# Mutating a minibinder against a DNA polymerase beta domain protein

The target is a DNA polymerase beta domain protein region from Alicyclobacillaceae.

Target sequence: MVYTADQVNQAVQEYLEKTLPSAPDIEEVWLFGSYANGTPHENSDIDLAVVSPRFAEDYPAAVSALAKAVWDIEAPIQIHGFTREDFETEILGAEIRRTGKCVYKRH

Starting binder sequence: MSEKEKKFKLFLKETKVKIRNLKKLLKKAKSNKEKRKIYRIMFSLLSNVISRAKVLVKEGMDDDILKKLKEEFKETEREYFEVSQ

This is the structural model for those sequences.
């Protein structure tokens, strides 16, 4: 199934609503990949980059914790974790900032 | 087997192909930094398929696949920590 832009936005907002209350250290969330670029196909994931300092301490535990809400959402969300430093310095982080959409930014 | 379970098993098969290809890249990686990036993608893929499996197990799917996926996640964690020392 290819999700519409409204369905993608609804899924992203549900993820943020379920996740942010218990994860105040999230600095930014970005939609990237085929749904951000307008090239989705039947098996495309909804790719979310999550920027948080927790990924510096225990990356597997952090990604598991921040993917918890995905278990209850009927959309193919994929969580990709970054520290601020890695998001700013890695080639993938630069591509996400160039072609993606910031869907949440902590003030 | 339900339609939801059939779709999940196709998704799992596709995910396993992606993980197999990432394991080939691990063998070619020249640095622990490159290996850690590859493992991070593997964690993303495994977390997504585990999240789907958990929903289906709650709906009555047998939990053997979920147990195997969780074991693979733990094994991947051990490998990741070895290159993060």
């Amino acid at each position: 199934m290819v999700y519409t832009a409204d369905q993608v936005n609804q899924a992203v907002q549900e993820y943020l609503e379920k996740t942010l209350p218990s994860a105040p250290d999230i600095e930014e969330v970005w939609l990237f990949g085929s749904y951000a670029n307008g090239t989705p196909h039947e098996n495309s994931d909804i790719d979310l980059a999550v920027v948080s300092p927790r990924f510096a301490e225990d990356y597997p535990a952090a990604v598991s914790a921040l993917a918890k809400a995905v278990w209850d959402i009927e959309a193919p969300i994929q969580i990709h974790g970054f520290t601020r430093e890695d998001f700013e310095t890695e080639i993938l982080g630069a591509e996400i900032r160039r072609t993606g959409k910031c869907v949440y930014k902590r003030h | 087997m339900s339609e939801k379970e059939k779709k999940f098993k196709l998704f799992l098969k596709e995910t396993k192909v992606k993980i197999r290809n990432l394991k080939k890249l691990l063998k070619k990686a020249k640095s622990n930094k490159e290996k850690r990036k590859i493992y991070r993608i593997m964690f993303s893929l495994l977390s997504n398929v585990i999240s789907r499996a958990k929903v289906l197990v709650k709906e009555g799917m047998d939990d053997d696949i979920l147990k195997k996926l969780k074991e693979e996640f733990k094994e991947t964690e051990r490998e990741y920590f070895e290159v993060s020392q």

Everything said here about structures and binding is predicted by computer, not measured.

## 1. Positions 43 and 58

With the starting design as our baseline, what do F43I and K58A do?

They give a poorer predicted binder, so the baseline stays. Binder F43 lay against target Y59 and P60, and binder K58 formed a salt bridge with target D72. The variant gives up both ring and charge, and cannot be placed reliably on the target.

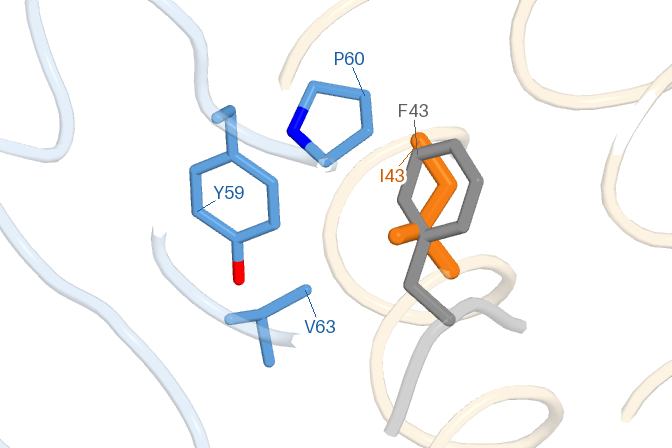
F43I beside target Y59, P60 and V63, with the old side chain gray, the new one orange and target residues blue. In every panel, a dashed line is a polar contact in that particular model; the text follows the consensus of the predictions, so the two can differ.

## 2. Positions 14, 73 and 77

How does the binder fare with E14Q, F73L and E77D?

This variant is a poorer predicted binder, with an uncertain placement. Binder E14 only grazed target N43, while F73 and E77, on the third helix, rested on target P60. Smaller side chains may cover that proline less well.

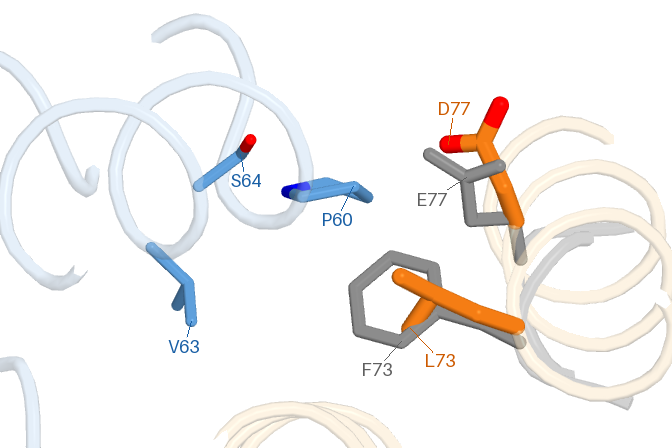
F73L and E77D near target P60, V63 and S64.

## 3. Positions 52 and 77

What about R52Y with E77I?

The pair makes a poorer predicted binder, and no dependable complex emerges. Binder R52 hydrogen-bonded to the backbone of target A75, which a rigid tyrosine may struggle to reach. Branched isoleucine also alters the side chain facing target P60.

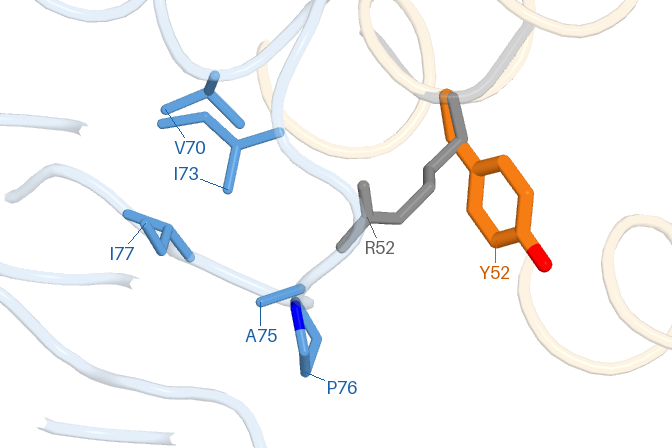
R52Y, overlaid on the earlier pose, near target V70, I73, A75, P76 and I77.

## 4. Positions 47, 52 and 73

What follows from S47G, R52Q and F73Y?

A poorer predicted binder results, its position unresolved. Glycine may loosen the second helix where S47 brushed target V63 and A67. Glutamine removes the charge beside target A75, and tyrosine adds a hydroxyl near target P60. Any of these could matter.

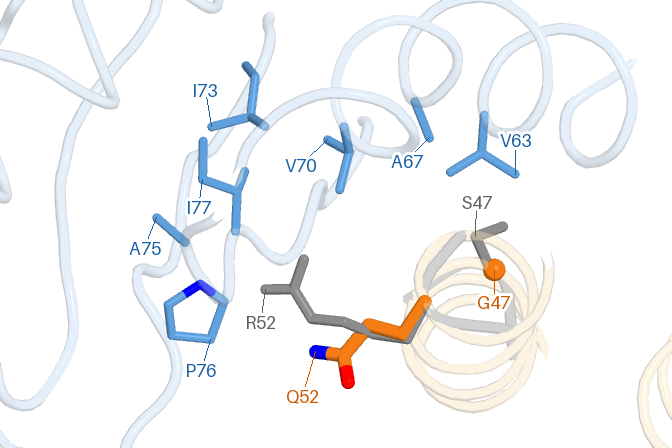
R52Q and S47G, overlaid on the earlier pose, near target V63, A67, V70 and A75.

## 5. Positions 40, 48 and 55

Where do R40Q, N48D and V55M take us?

They yield a poorer predicted binder without a settled pose. Binder R40 touched target Y59 and formed salt bridges with D86 and E90, while binder N48 and V55 met target Q78 and W71, respectively. The added negative charge may be unwelcome on this acidic surface.

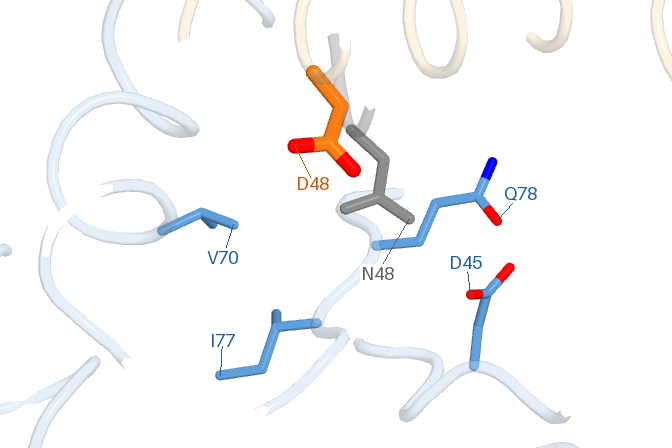
N48D near target D45, V70, I77 and Q78.

## 6. Positions 43, 44 and 51

What happens with F43I, S44L and S51L?

The variant is a poorer predicted binder and cannot be positioned with confidence. Binder S44 hydrogen-bonded to the backbone of target I79, which leucine's side chain cannot do. The ring against target Y59 and P60 goes too, and bulk arrives where S51 met target V70.

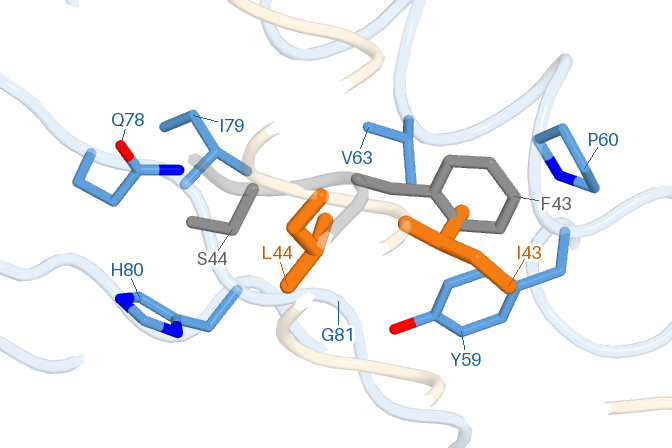
S44L and F43I near target Y59, P60, Q78 and I79.

## 7. Positions 11, 48 and 81

What do F11Y, N48Y and F81Y bring?

Together they make a far better predicted binder, our new baseline. Binder F11 only skimmed target D45, whereas Y11 hydrogen-bonds to D45 and Q78. Binder N48 lay against target Q78, whereas Y48 covers nonpolar V70 and P76. Binder Y81 turns a packing contact with target D58 into a hydrogen bond and also meets P60.

Tyrosine offers both a ring for packing and a hydroxyl for polar partners. That plausibly explains the gain, though no single mutation can claim it.

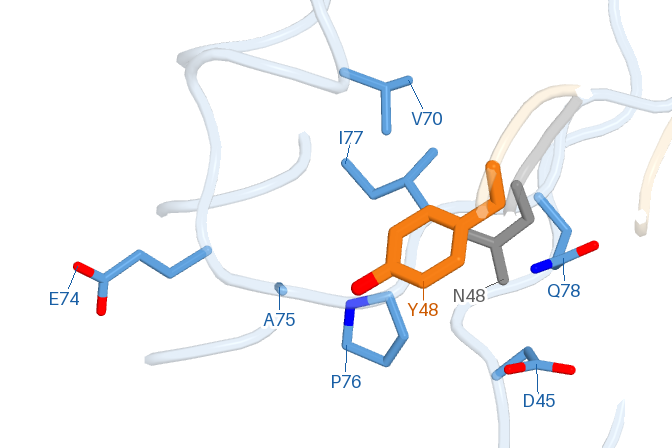
N48Y near target V70, P76, I77 and Q78.

## 8. Positions 11, 43 and 81

How do Y11R, F43H and Y81H compare?

This is a poorer predicted binder. Binder R11 forms a salt bridge with target D45 but drops the bond to Q78, and binder K18 loses its own bridge to D45. Binder H43 keeps target P60 but not Y59, and H81 hardly reaches target D58. New contacts, including a hydrogen bond from binder S44 to target Y59, apparently fail to compensate.

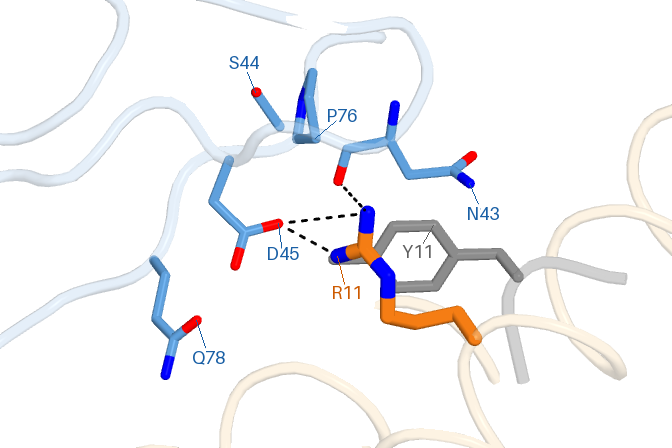
Y11R near target N43, D45, P76 and Q78.

## 9. Positions 18, 43 and 77

What is the effect of K18L, F43L and E77R?

The outcome is a far poorer predicted binder with no trustworthy pose. Leucine cannot maintain binder K18's salt bridge to target D45. Around target P60, the F43 ring disappears and binder position 77 reverses its charge.

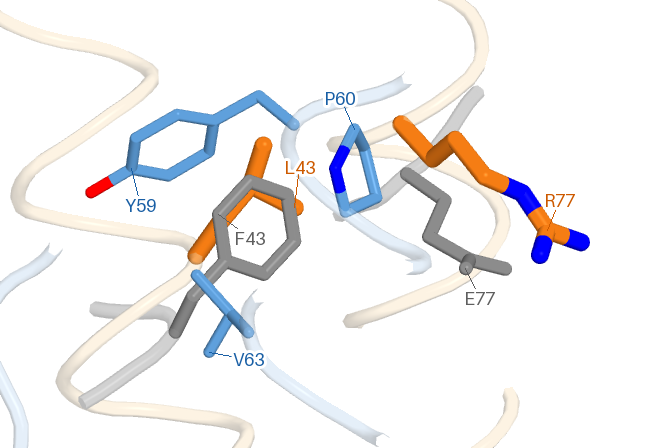
F43L and E77R near target Y59, P60 and V63.

## 10. Positions 14, 47 and 51

What comes of E14D, S47Q and S51R?

They produce a poorer predicted binder. Binder Q47, replacing a serine with little contact, hydrogen-bonds to target S64 and packs against A67. Binder R51 keeps target W71 and adds K68 and a bond to the S64 backbone. Binder D14, however, loses the hydrogen bond E14 made to target N43. The contacts do not clearly explain the decline, but adding more is evidently no guarantee.

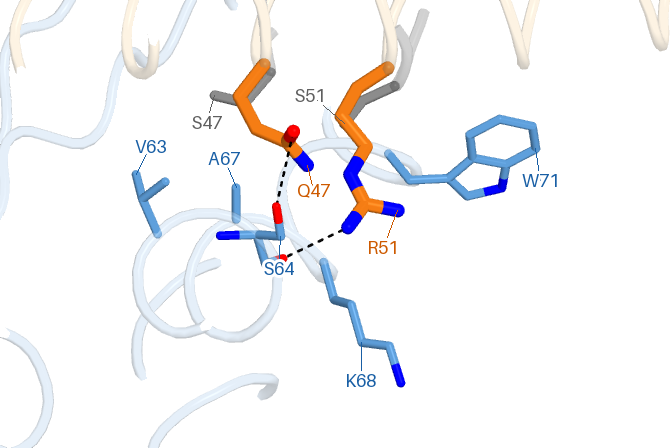
S51R and S47Q near target S64, A67, K68 and W71.

## 11. Positions 11, 18 and 73

Suppose we make Y11F, K18M and F73M?

We get a far poorer predicted binder, with its docking in doubt. The binder loses both the hydroxyl that bonded to target D45 and Q78 and the charge that paired with D45, perhaps leaving that aspartate unsatisfied. The F73 ring on target P60 goes as well.

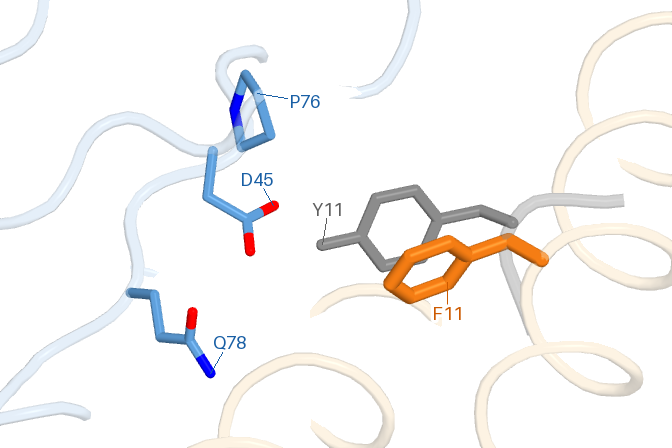
Y11F beside target D45, P76 and Q78.

## 12. Positions 14, 43 and 51

And E14L, F43Y and S51E?

These make a far poorer predicted binder that finds no clear placement. Leucine cannot reproduce binder E14's hydrogen bond to target N43. The other mutations put a hydroxyl near target Y59 and P60 and an acid where S51 met target W71, possibly burying polar groups without partners.

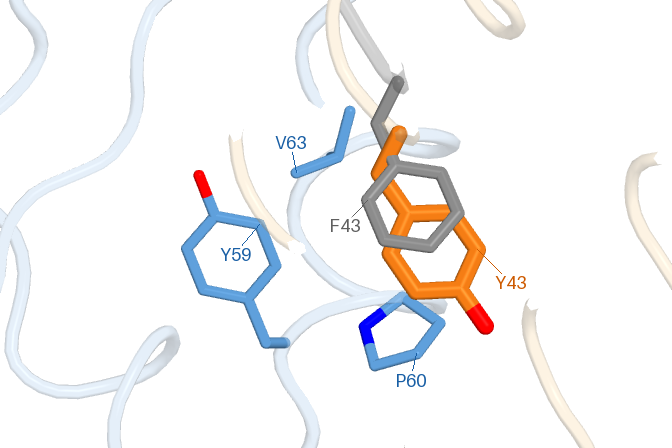
F43Y beside target Y59, P60 and V63.

## 13. Positions 14 and 52

What changes with E14N and R52K?

The variant is a far better predicted binder and becomes the baseline. Binder R52 had only glancing contact with target W71, I73 and E74. K52 lies against W71 and hydrogen-bonds to the backbone of V70, W71 and I73. Its charged amine probably suits the carbonyls exposed where this target helix ends.

Meanwhile, binder N14 loses the bond to target N43, and binder S51 and K58 leave target W71. Lysine is the likelier source of the gain, but it is not tested alone.

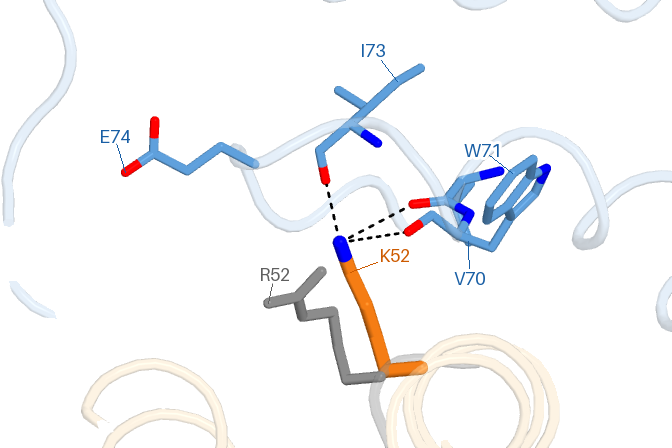
R52K beside target V70, W71, I73 and E74.

## 14. Positions 44, 47 and 55

How does the baseline respond to S44E, S47F and V55L?

The result is a far poorer predicted binder, with no reliable complex. All three side chains grow: at binder S44's bond to the target I79 backbone, opposite target V63, S64 and A67, and against target W71. Crowding is a plausible cause.

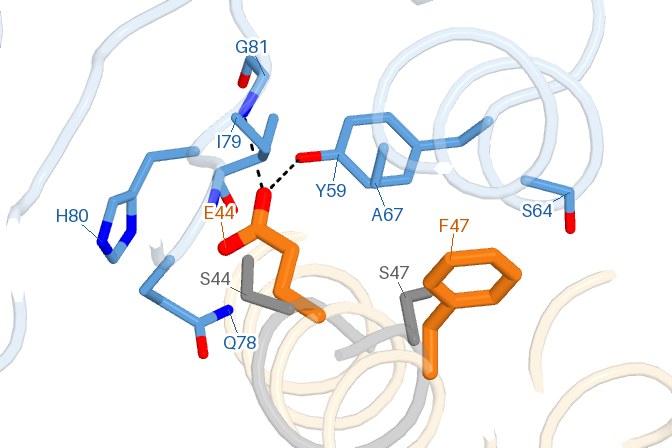
S44E and S47F near target S64, A67, Q78 and I79.

## 15. Positions 44 and 77

What do we get from S44F and E77K?

They give a far poorer predicted binder whose pose is uncertain. Phenylalanine replaces the small hydroxyl bonded to the target I79 backbone, and lysine reverses the charge beside target P60. Either could be responsible.

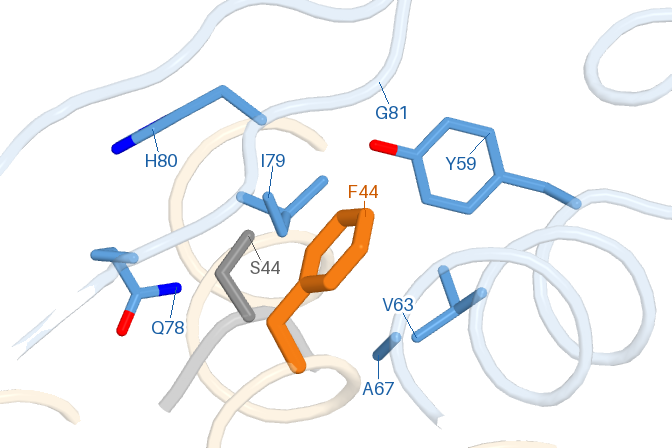
S44F near target Y59, V63, Q78 and I79.

## 16. Positions 40, 73 and 80

What about R40P, F73I and Y80Q?

A far poorer predicted binder emerges, without a convincing placement. Binder R40 touched target Y59 and paired with D86; proline removes the charge and may distort the helix. The binder also loses F73's ring on target P60 and Y80's on both Y59 and P60.

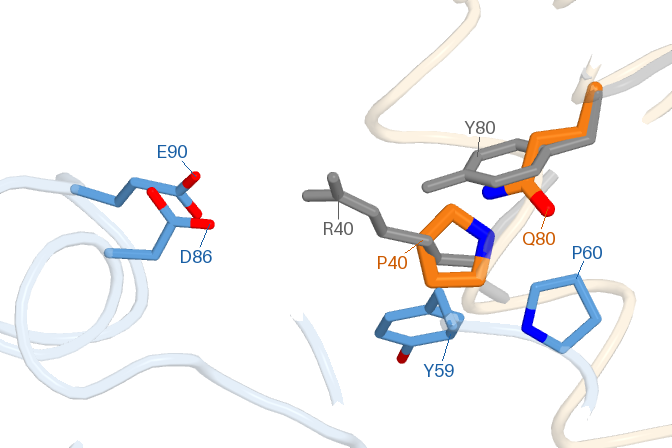
R40P and Y80Q, overlaid on the earlier pose, near target Y59, P60, D86 and E90.

## 17. Positions 40, 45 and 47

Where do R40K, L45K and S47A lead?

This variant is a better predicted binder and becomes the baseline. Binder K40 keeps target Y59 but loses the salt bridge to D86. Binder K45 grazes target Q78, as leucine did, and now D45 too. A47, like serine, sits lightly against target V63, S64 and A67.

These contacts do not explain the gain. Alanine may steady the helix, and K45 may complement the nearby aspartate.

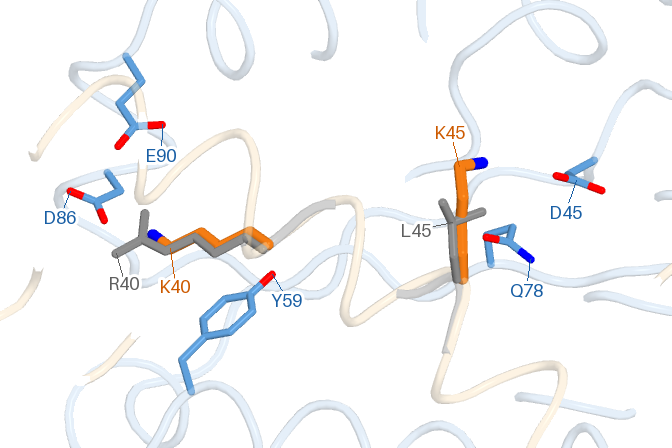
R40K and L45K near target D45, Y59, Q78 and D86.

## 18. Positions 40, 47 and 48

What happens with K40M, A47L and Y48F?

They make a far poorer predicted binder. Binder M40 still meets target Y59, F48 still covers target V70 and P76, and L47 now packs against target V63, S64 and A67. Binder K37 even gains a salt bridge to target E90.

Yet binder Y11 loses its hydrogen bonds to target D45 and Q78, and binder S51 its bond to the target A67 backbone. Leucine's bulk or the missing hydroxyl may shift the binder, so a mutation's cost can appear elsewhere.

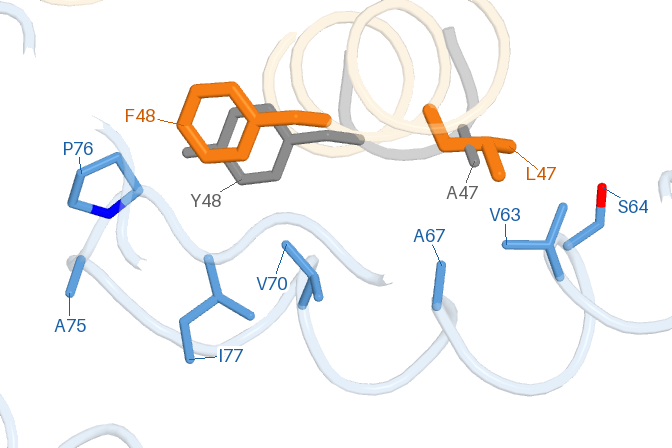
Y48F and A47L near target V63, S64, A67, V70 and P76.

## What this target wants

Variant 17 is the best overall, a far better predicted binder than the start, with a confidently modelled interface. It carries F11Y, E14N, R40K, L45K, S47A, N48Y, R52K and F81Y.

Final binder sequence: MSEKEKKFKLYLKNTKVKIRNLKKLLKKAKSNKEKRKIYKIMFSKLAYVISKAKVLVKEGMDDDILKKLKEEFKETEREYYEVSQ

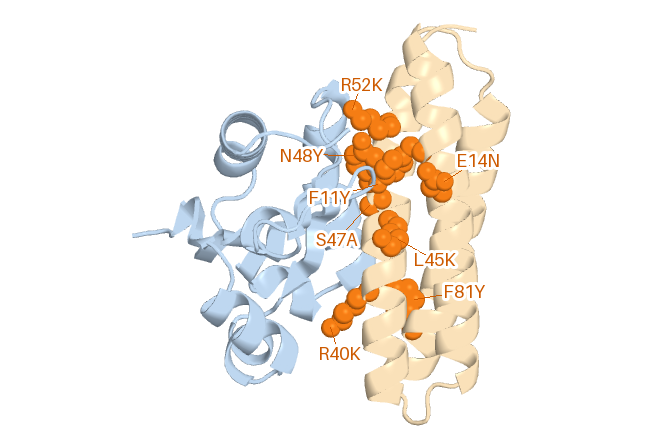
The final complex, with the target pale blue, the binder pale orange and side chains that differ from the start as orange spheres.

Because the mutations came in groups, each preference is an inference. The predictions favor aromatic cover over target Y59 and P60 from binder F43, F73 and Y80, supported by K40 and E77. They favor tyrosines at binder position 11, bonding to target D45 and Q78; at 48, covering target V70 and P76; and at 81, bonding to target D58.

Target backbone groups appear to suit serines at binder positions 44 and 51, which bond to I79 and A67, and lysine at 52, which bonds to I73. Binder K52 and V55 also pack against target W71, and alanine fits at binder position 47.

The predictions argue against enlarging binder positions 44, 47 and 51, putting glycine or proline in the second helix, replacing the rings around target P60, or trading away Y11's hydrogen bonds for extra packing.